# A minibinder against a Catenibacterium acetyltransferase

A methionine offers its flexible, nonpolar side chain from a strand of the target, a GNAT family acetyltransferase from Catenibacterium. Aromatic and acidic residues share the site.

Target sequence: MERIECCSFIITMKIFETERLTIRTLDENDIDRLVEYRSKKTVSQYQSWNRYTKRDAVKLIKKCKDTVIEHKKGSMQFGITIKGSQHLIGDLHIEIMAPHTFSIGYTLDDVFWNNGFGTEAVLGLLSYMYEEHGFFKCIAYIYKQNEKSRHLLKKIGFKKFDESFFYGDEGYIFDLGNLQNIYFVLQ

Starting minibinder, 69 residues: MRIPVDVNGRPVFYEFDNLYRADDDDDDRRRFRRRVFYDLDNDDLIFVDYEEEDGDLIARRVVILSLSR

A model of the two together, with the target as the first chain:
């Protein structure tokens, strides 16, 4: 039996595109970029981590290896790039919580804030999950001090359903059937 | 109707006192963790905030979110 020794490849897959962004899978070539932006205090202050190391990025990629979106429990992590570039500007987390319901997490490198990229990525993901995979509900939790994310969620049309004083976070839900209304309002 | 229980089979309940007192920055305290359960029969998501005490998982807060109208 012959052993086949594979050369190193960029093994990423495009999931969907928006006007300016490509959403794709992650691989080991993304580790240094994940560490770079996730370790910034501006980025991490409203996230669930204090420090972000290479070990954390390796664990993230391994934990969320599943690239197939199915109507069963699963976790996926996707990279956000500007079209034509392999340079990560952020990442998206998806957790399938029920047959037609998922939750999201999103992180954007602070040098790319205030350009509408966060809103564009989230709307693109919502549209993709609704149109291509038939999901009906999306959930997001944010720390209550995260005013930027709260503004983004409310602008899109998420509604608050939970507030935890102990964790200091808020839960939001969006009915994906309302995406048609969003295109009229956000234009 | 299903009644959610912790990992040791104990009833899940709310404990509001911990919510107001456990936010002291100077204390070495346990971190709450959150688990989410899907109740297929009722189409509900059940969010459970729990903490670990002496090897036990103690549910401190439960939120039930109906996915159907």
């Amino acid at each position: 039996m012959e052993r086949i020794e594979c050369c190193s490849f960029i093994i990423t897959m495009k999931i969907f595109e928006t006007e300016r962004l490509t959403i794709r899978t992650l691989d080991e070539n993304d580790i240094d970029r994940l560490v770079e932006y996730r370790s910034k205090k501006t980025v991490s202050q409203y996230q669930s981590w204090n420090r972000y190391t290479k070990r954390d990025a390796v664990k993230l990629i391994k934990k969320c290896k599943d690239t197939v979106i199915e109507h069963k429990k699963g976790s996926m992590q996707f990279g956000i790039t500007i079209k034509g570039s392999q340079h990560l500007i952020g990442d998206l987390h998806i957790e399938i919580m029920a047959p037609h319901t998922f939750s999201i997490g999103y992180t954007l490198d602070d040098v790319f804030w205030n350009n509408g990229f966060g809103t564009e990525a989230v709307l693109g993901l919502l549209s993709y999950m609704y149109e291509e995979h038939g999901f009906f509900k999306c959930i997001a939790y944010i720390y209550k001090q995260n005013e930027k994310s709260r503004h983004l969620l409310k602008k899109i049309g998420f509604k608050k359903f939970d507030e935890s004083f102990f964790y200091g976070d808020e839960g939001y839900i969006f009915d994906l059937g309302n995406l048609q209304n969003i295109y009229f309002v956000l234009q | 109707m299903r009644i959610p229980v912790d990992v040791n089979g104990r009833p899940v309940f709310y404990e509001f006192d911990n919510l107001y007192r456990a936010d002291d920055d100077d204390d070495d305290r346990r971190r709450f963790r959150r688990r989410v359960f899907y109740d297929l029969d009722n189409d509900d998501l059940i969010f459970v905030d729990y903490e670990e005490e002496d090897g036990d998982l103690i549910a401190r807060r439960v939120v039930i979110l109906s996915l159907s109208r």

Every structure and outcome here reflects a computed prediction of the interface, not a laboratory measurement.

Initially, binder V36 and L45 rest on that methionine, target M97. Each round applies its swaps to the best binder so far, the baseline.

## Round 1: Y50W/V63K

Binder Y50 grazes target Y167, and V63 rests on target D162. The pair is computed to be strongly unfavorable, leaving no reliable pose. The larger tryptophan may be hard to accommodate, though its effect is not isolated.

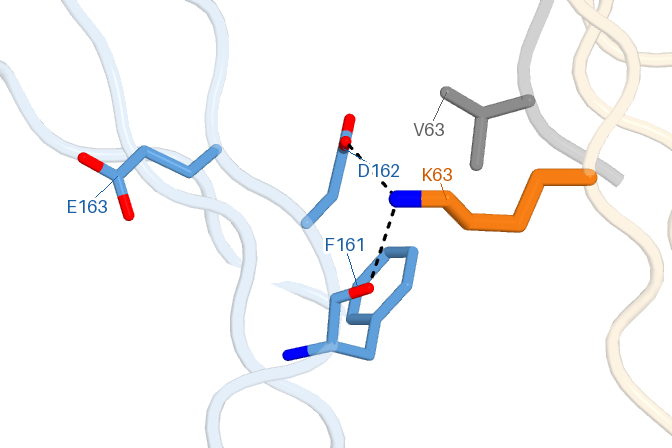
V63K near target F161, D162 and E163, with the old side chain gray, the new one orange and target residues blue. The close-ups each come from a single predicted structure, whose polar contacts are dashed; the discussion ignores those that don't recur across predictions.

## Round 2: A22N/L67E

Binder A22 has no regular partner, while L67 lies against target T101 and makes a backbone hydrogen bond with K137. The computed result is very unfavorable, with the placement uncertain. Glutamate may be a poor substitute for leucine's nonpolar packing.

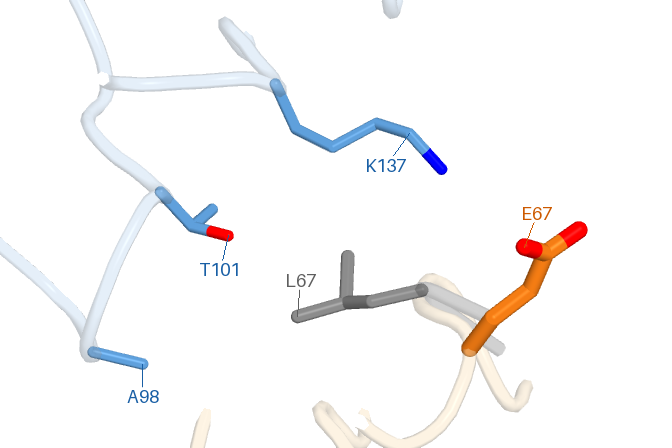
L67E beside target A98, T101 and K137.

## Round 3: L19V/S66P

Neither binder L19 nor S66 consistently touches the target. Swapping them is computed to be neutral, so the baseline stays. The pose shifts, but neither replacement finds a lasting partner.

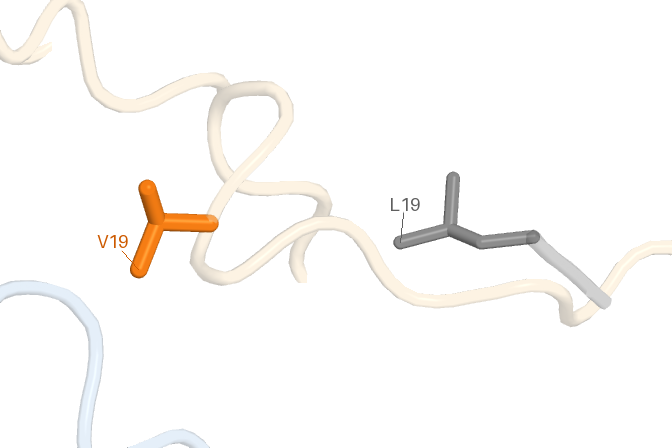
L19V, with the old binder overlaid on the new pose and no target residue nearby.

## Round 4: R33V/Y38V/D49M

Binder R33 makes a backbone hydrogen bond with target Y167, D49 leans on that tyrosine, and Y38 covers target A98 and P99. Together the swaps are computed to be highly unfavorable. No dependable pose emerges; valine plausibly cannot cover what the Y38 ring does.

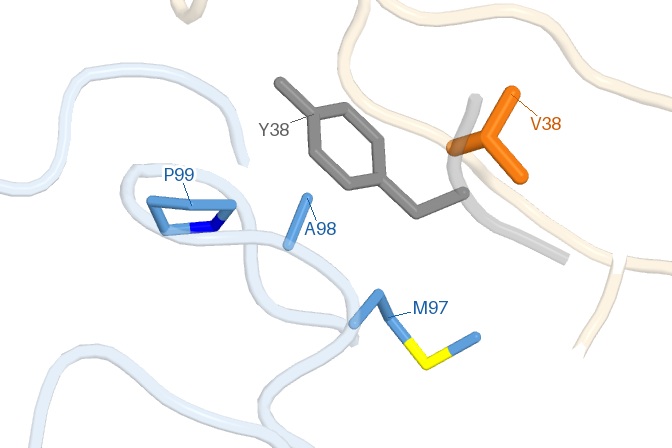
Y38V beside target M97, A98 and P99.

## Round 5: R34V/V36Y/L67S

Binder R34 lies against target Y141 and Y167 and forms a salt bridge with D169. V36 meets target M97, and L67 meets target T101 and K137. This combination is computed to be unfavorable, and its contacts are uncertain. Losing arginine's charge and reach may contribute.

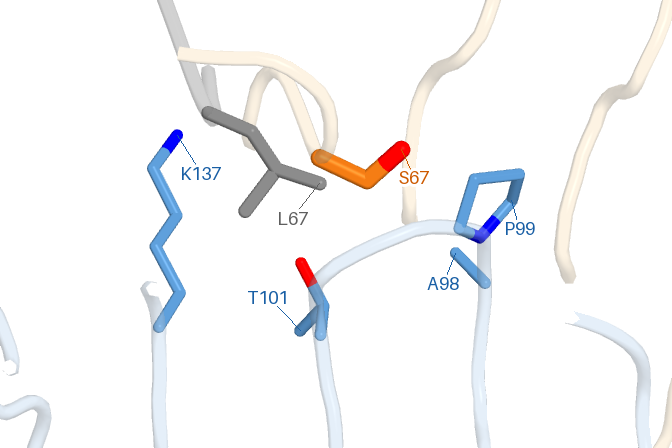
L67S near target A98, P99, T101 and K137.

## Round 6: L19V/R34F/V63Y

Binder L19 lacks a regular contact, R34 spans target Y141, Y167 and D169, and V63 touches target D162. The computation comes out unfavorable, with no clear placement. Phenylalanine could pack against tyrosines but cannot form a salt bridge, one possible cost.

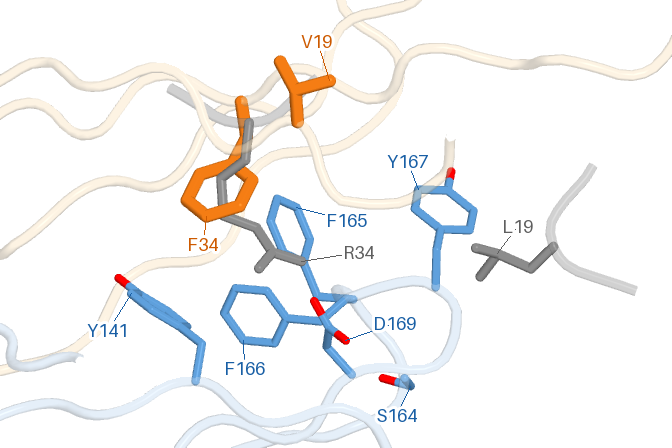
R34F and L19V, with target residues including Y141, Y167 and D169.

## Round 7: A22R/L45I/D49F

Binder A22 has no settled contact, L45 sits on target M97, and D49 on target Y167. These swaps are computed to be unfavorable. Altered branching beside the methionine or added bulk beside the tyrosine could interfere, but the pose is too doubtful to tell.

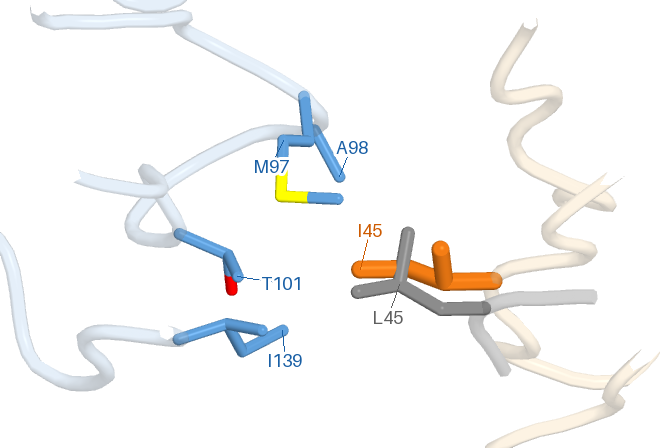
L45I near target M97, A98, T101 and I139.

## Round 8: N18M/V63R

Binder N18 occupies a loop without steady target contact, and V63 rests on target D162. The computed effect is neutral, and neither swap is kept. Arginine adds a salt bridge with target D162 and a hydrogen bond to the F161 backbone, yet these bring the pair no net gain.

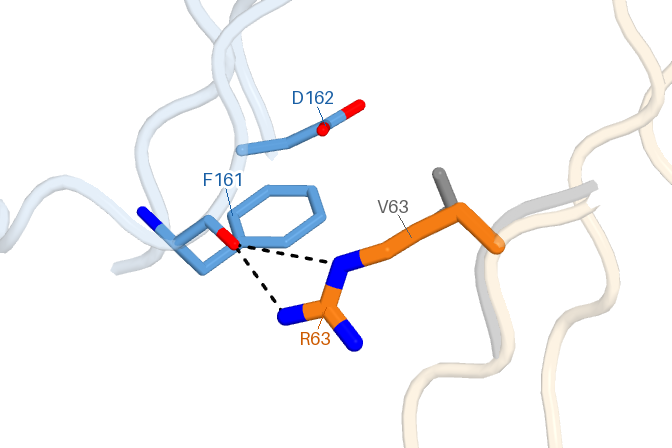
V63R beside target F161 and D162.

## Round 9: F32Y/R33T/D49N

All three binder residues contact target Y167, and F32 also meets target F166. Replacing them is computed to be sharply unfavorable. With no trustworthy pose, contacts cannot explain the loss.

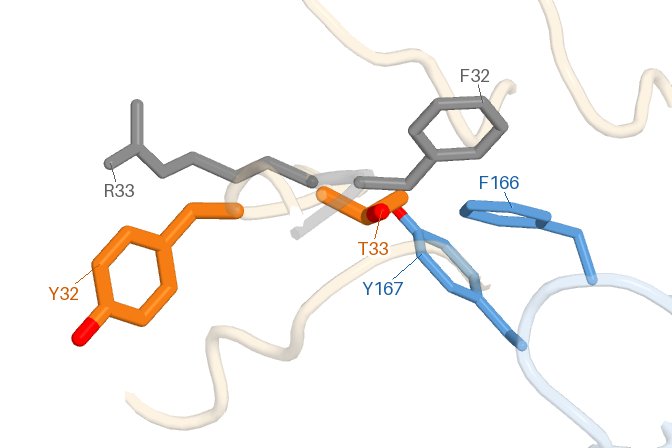
F32Y and R33T overlaid on the earlier pose, near target F166 and Y167.

## Round 10: L45Q/D49M

Binder L45 presses on target M97, and D49 on target Y167. A strongly unfavorable result is computed, and the docking is unresolved. Polar glutamine may suit the methionine poorly. Every variant lacking D49 also fares worse, though always alongside other swaps.

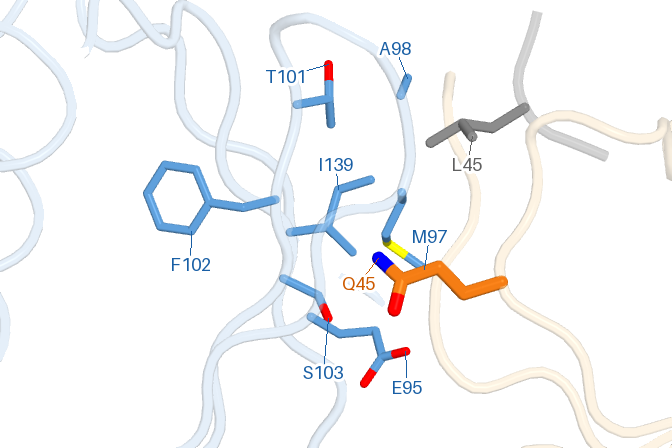
L45Q overlaid on the earlier pose, near target residues including M97, T101 and I139.

## Round 11: F32E/R34F/F47L

Binder F32 touches target F166 and Y167, R34 reaches target Y141, Y167 and D169, and F47 nestles against target Y141 and F161. The set is computed to be very unfavorable, without a credible pose. Lost ring packing and the lost salt bridge are both candidate causes.

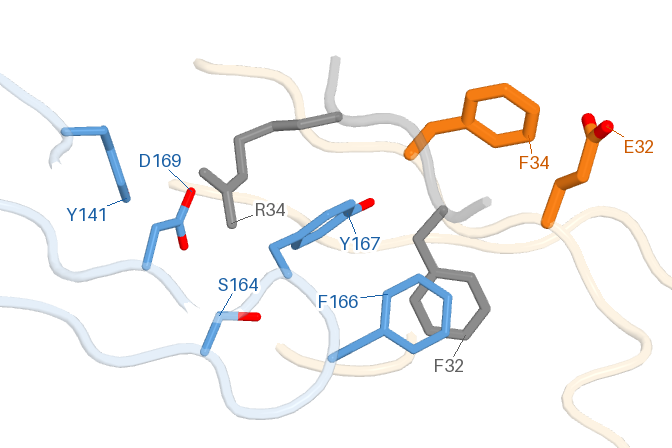
R34F and F32E near target Y141, S164, F166, Y167 and D169.

## Round 12: R30N/F32Y/F47Q

Binder R30 has no lasting partner, F32 meets target F166 and Y167, and F47 meets target Y141 and F161. Here the computed outcome is highly unfavorable. The placement is unreliable, but a polar amide probably replaces F47 poorly among aromatic neighbors.

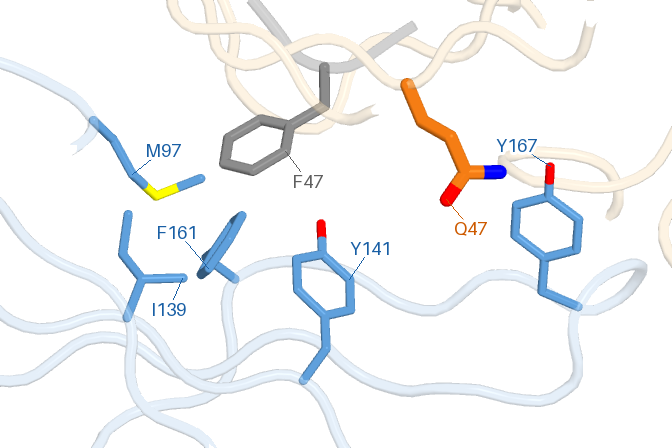
F47Q overlaid on the earlier pose, near target residues including Y141 and F161.

## Round 13: A22V/R29K

Neither binder A22, on a strand, nor R29, in a loop, holds a steady target contact. The pair is computed to be favorable and becomes the baseline.

The pose shifts, and V22 settles against target M97 while K29 remains unpartnered. Binder D24 and D26 gain salt bridges with the target's K63, although D24 also approaches the like charge of target E95. Valine suits strands, and its extra nonpolar surface may help against methionine, but the swaps are not tested separately.

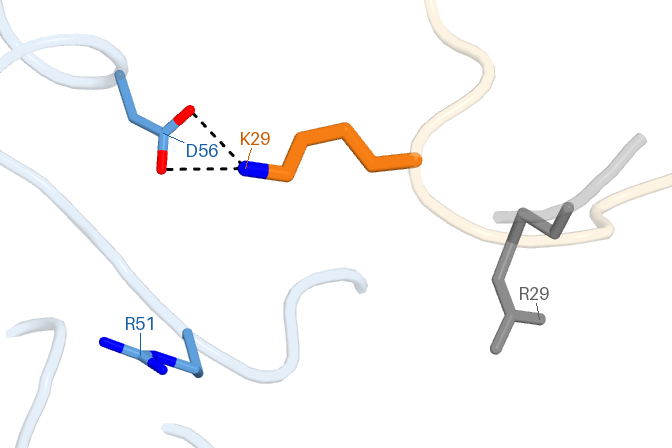
R29K near target R51 and D56, with the old binder overlaid on the new pose.

## Round 14: R33F/R34Q

In this baseline, binder R33 has its backbone hydrogen bond with target Y167, while R34 lies on target Y141 and pairs with D169. Changing both is computed to be unfavorable.

F33 holds no steady contact, and Q34 only brushes target Y141. The pose moves: binder Y14 reaches target A98, and binder F16 and F47 meet target M97 as V22 leaves it. Losing the salt bridge is a plausible cause, consistent with every R34 replacement tried.

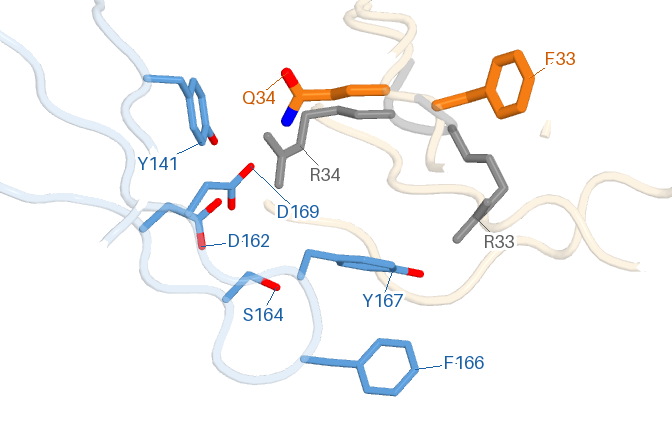
R34Q and R33F near target residues including Y141, Y167 and D169.

## Round 15: D23S/F32A/V63K

Binder D23 skims target K73 and E95, F32 now lacks a steady contact, and V63 rests on target F161 and D162. The computed outcome is favorable, and all three swaps carry forward.

S23 lightly touches target E95 and M97, and A32 fits against target F166 and Y167. Binder K63 keeps valine's partners and hydrogen-bonds to the target F161 backbone. Elsewhere, binder R21 gains a backbone hydrogen bond with target K73, and D27 engages target S48 and Y143. Binder D24 and D26 lose their salt bridges, but D24 also escapes target E95.

Less charge repulsion and a closer fit may explain the gain. V63K also appears in the unfavorable first round, so a combination's outcome need not apply to each member.

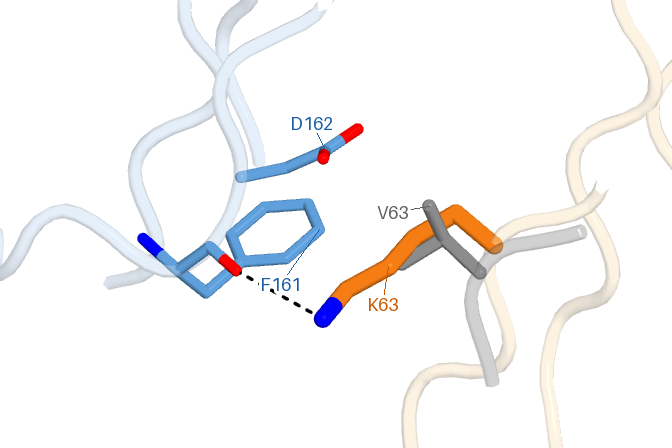
V63K beside target F161 and D162.

## Round 16: R21L/D28P/V62L

Binder R21 has its backbone hydrogen bond with target K73, and V62 has no regular partner. Binder loop residue D28 lies against target W49 and forms backbone hydrogen bonds with S48 and N50. The trio is computed to be favorable and joins the baseline.

L21 keeps the backbone bond, L62 stays unpartnered, and P28 merely grazes target S48. Binder S23 now sits against target E95, and D27 against target Y167. The contacts lost at position 28 do not explain a gain; proline may instead help by stiffening the loop.

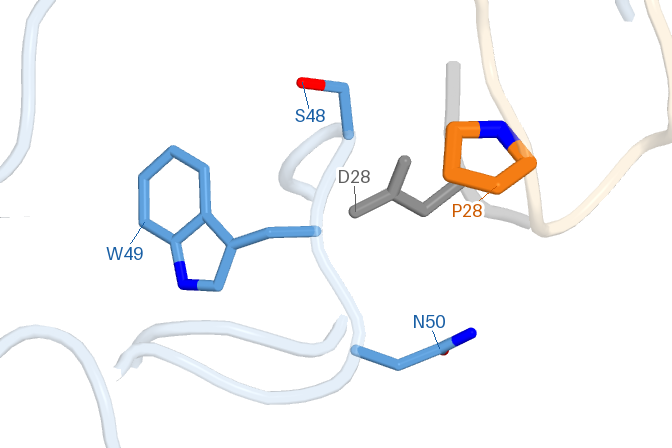
D28P near target S48, W49 and N50.

## The combined swaps: R21L/A22V/D23S/D28P/R29K/F32A/V62L/V63K

The best design overall is computed to be far more favorable than the start, with a confidently predicted interface.

Final sequence: MRIPVDVNGRPVFYEFDNLYLVSDDDDPKRRARRRVFYDLDNDDLIFVDYEEEDGDLIARRLKILSLSR

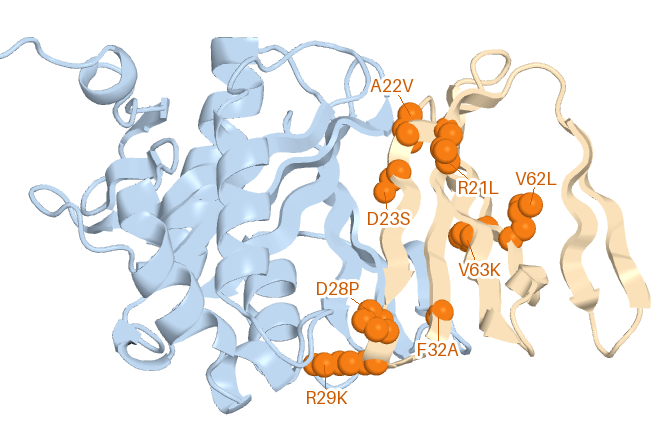
The final complex, with the target pale blue, the binder pale orange and side chains that differ from the start as orange spheres.

## What this target wants

The predictions favor nonpolar cover for target M97, supplied by binder V22, V36 and L45. They also favor keeping the aromatic rings of F47, against target Y141 and F161, and Y38, against target A98 and P99. Binder leucines L65 and L67 extend this packing to target I139 and T101.

Long, positive side chains suit the acidic positions: binder R34 pairs with target D169, and R61 with target D162, while binder K63 bonds to the target F161 backbone. Around target Y167, the favored design places D27, R30, D49 and a small A32. Binder K29 ends up hydrogen-bonded to the target backbone at S44, Q47 and W49.

Because every swap is tested in company, individual preferences remain inferences. With that limit, the predictions argue against replacing binder R33, R34 or D49, shrinking Y38 or F47, or making L45 or L67 polar.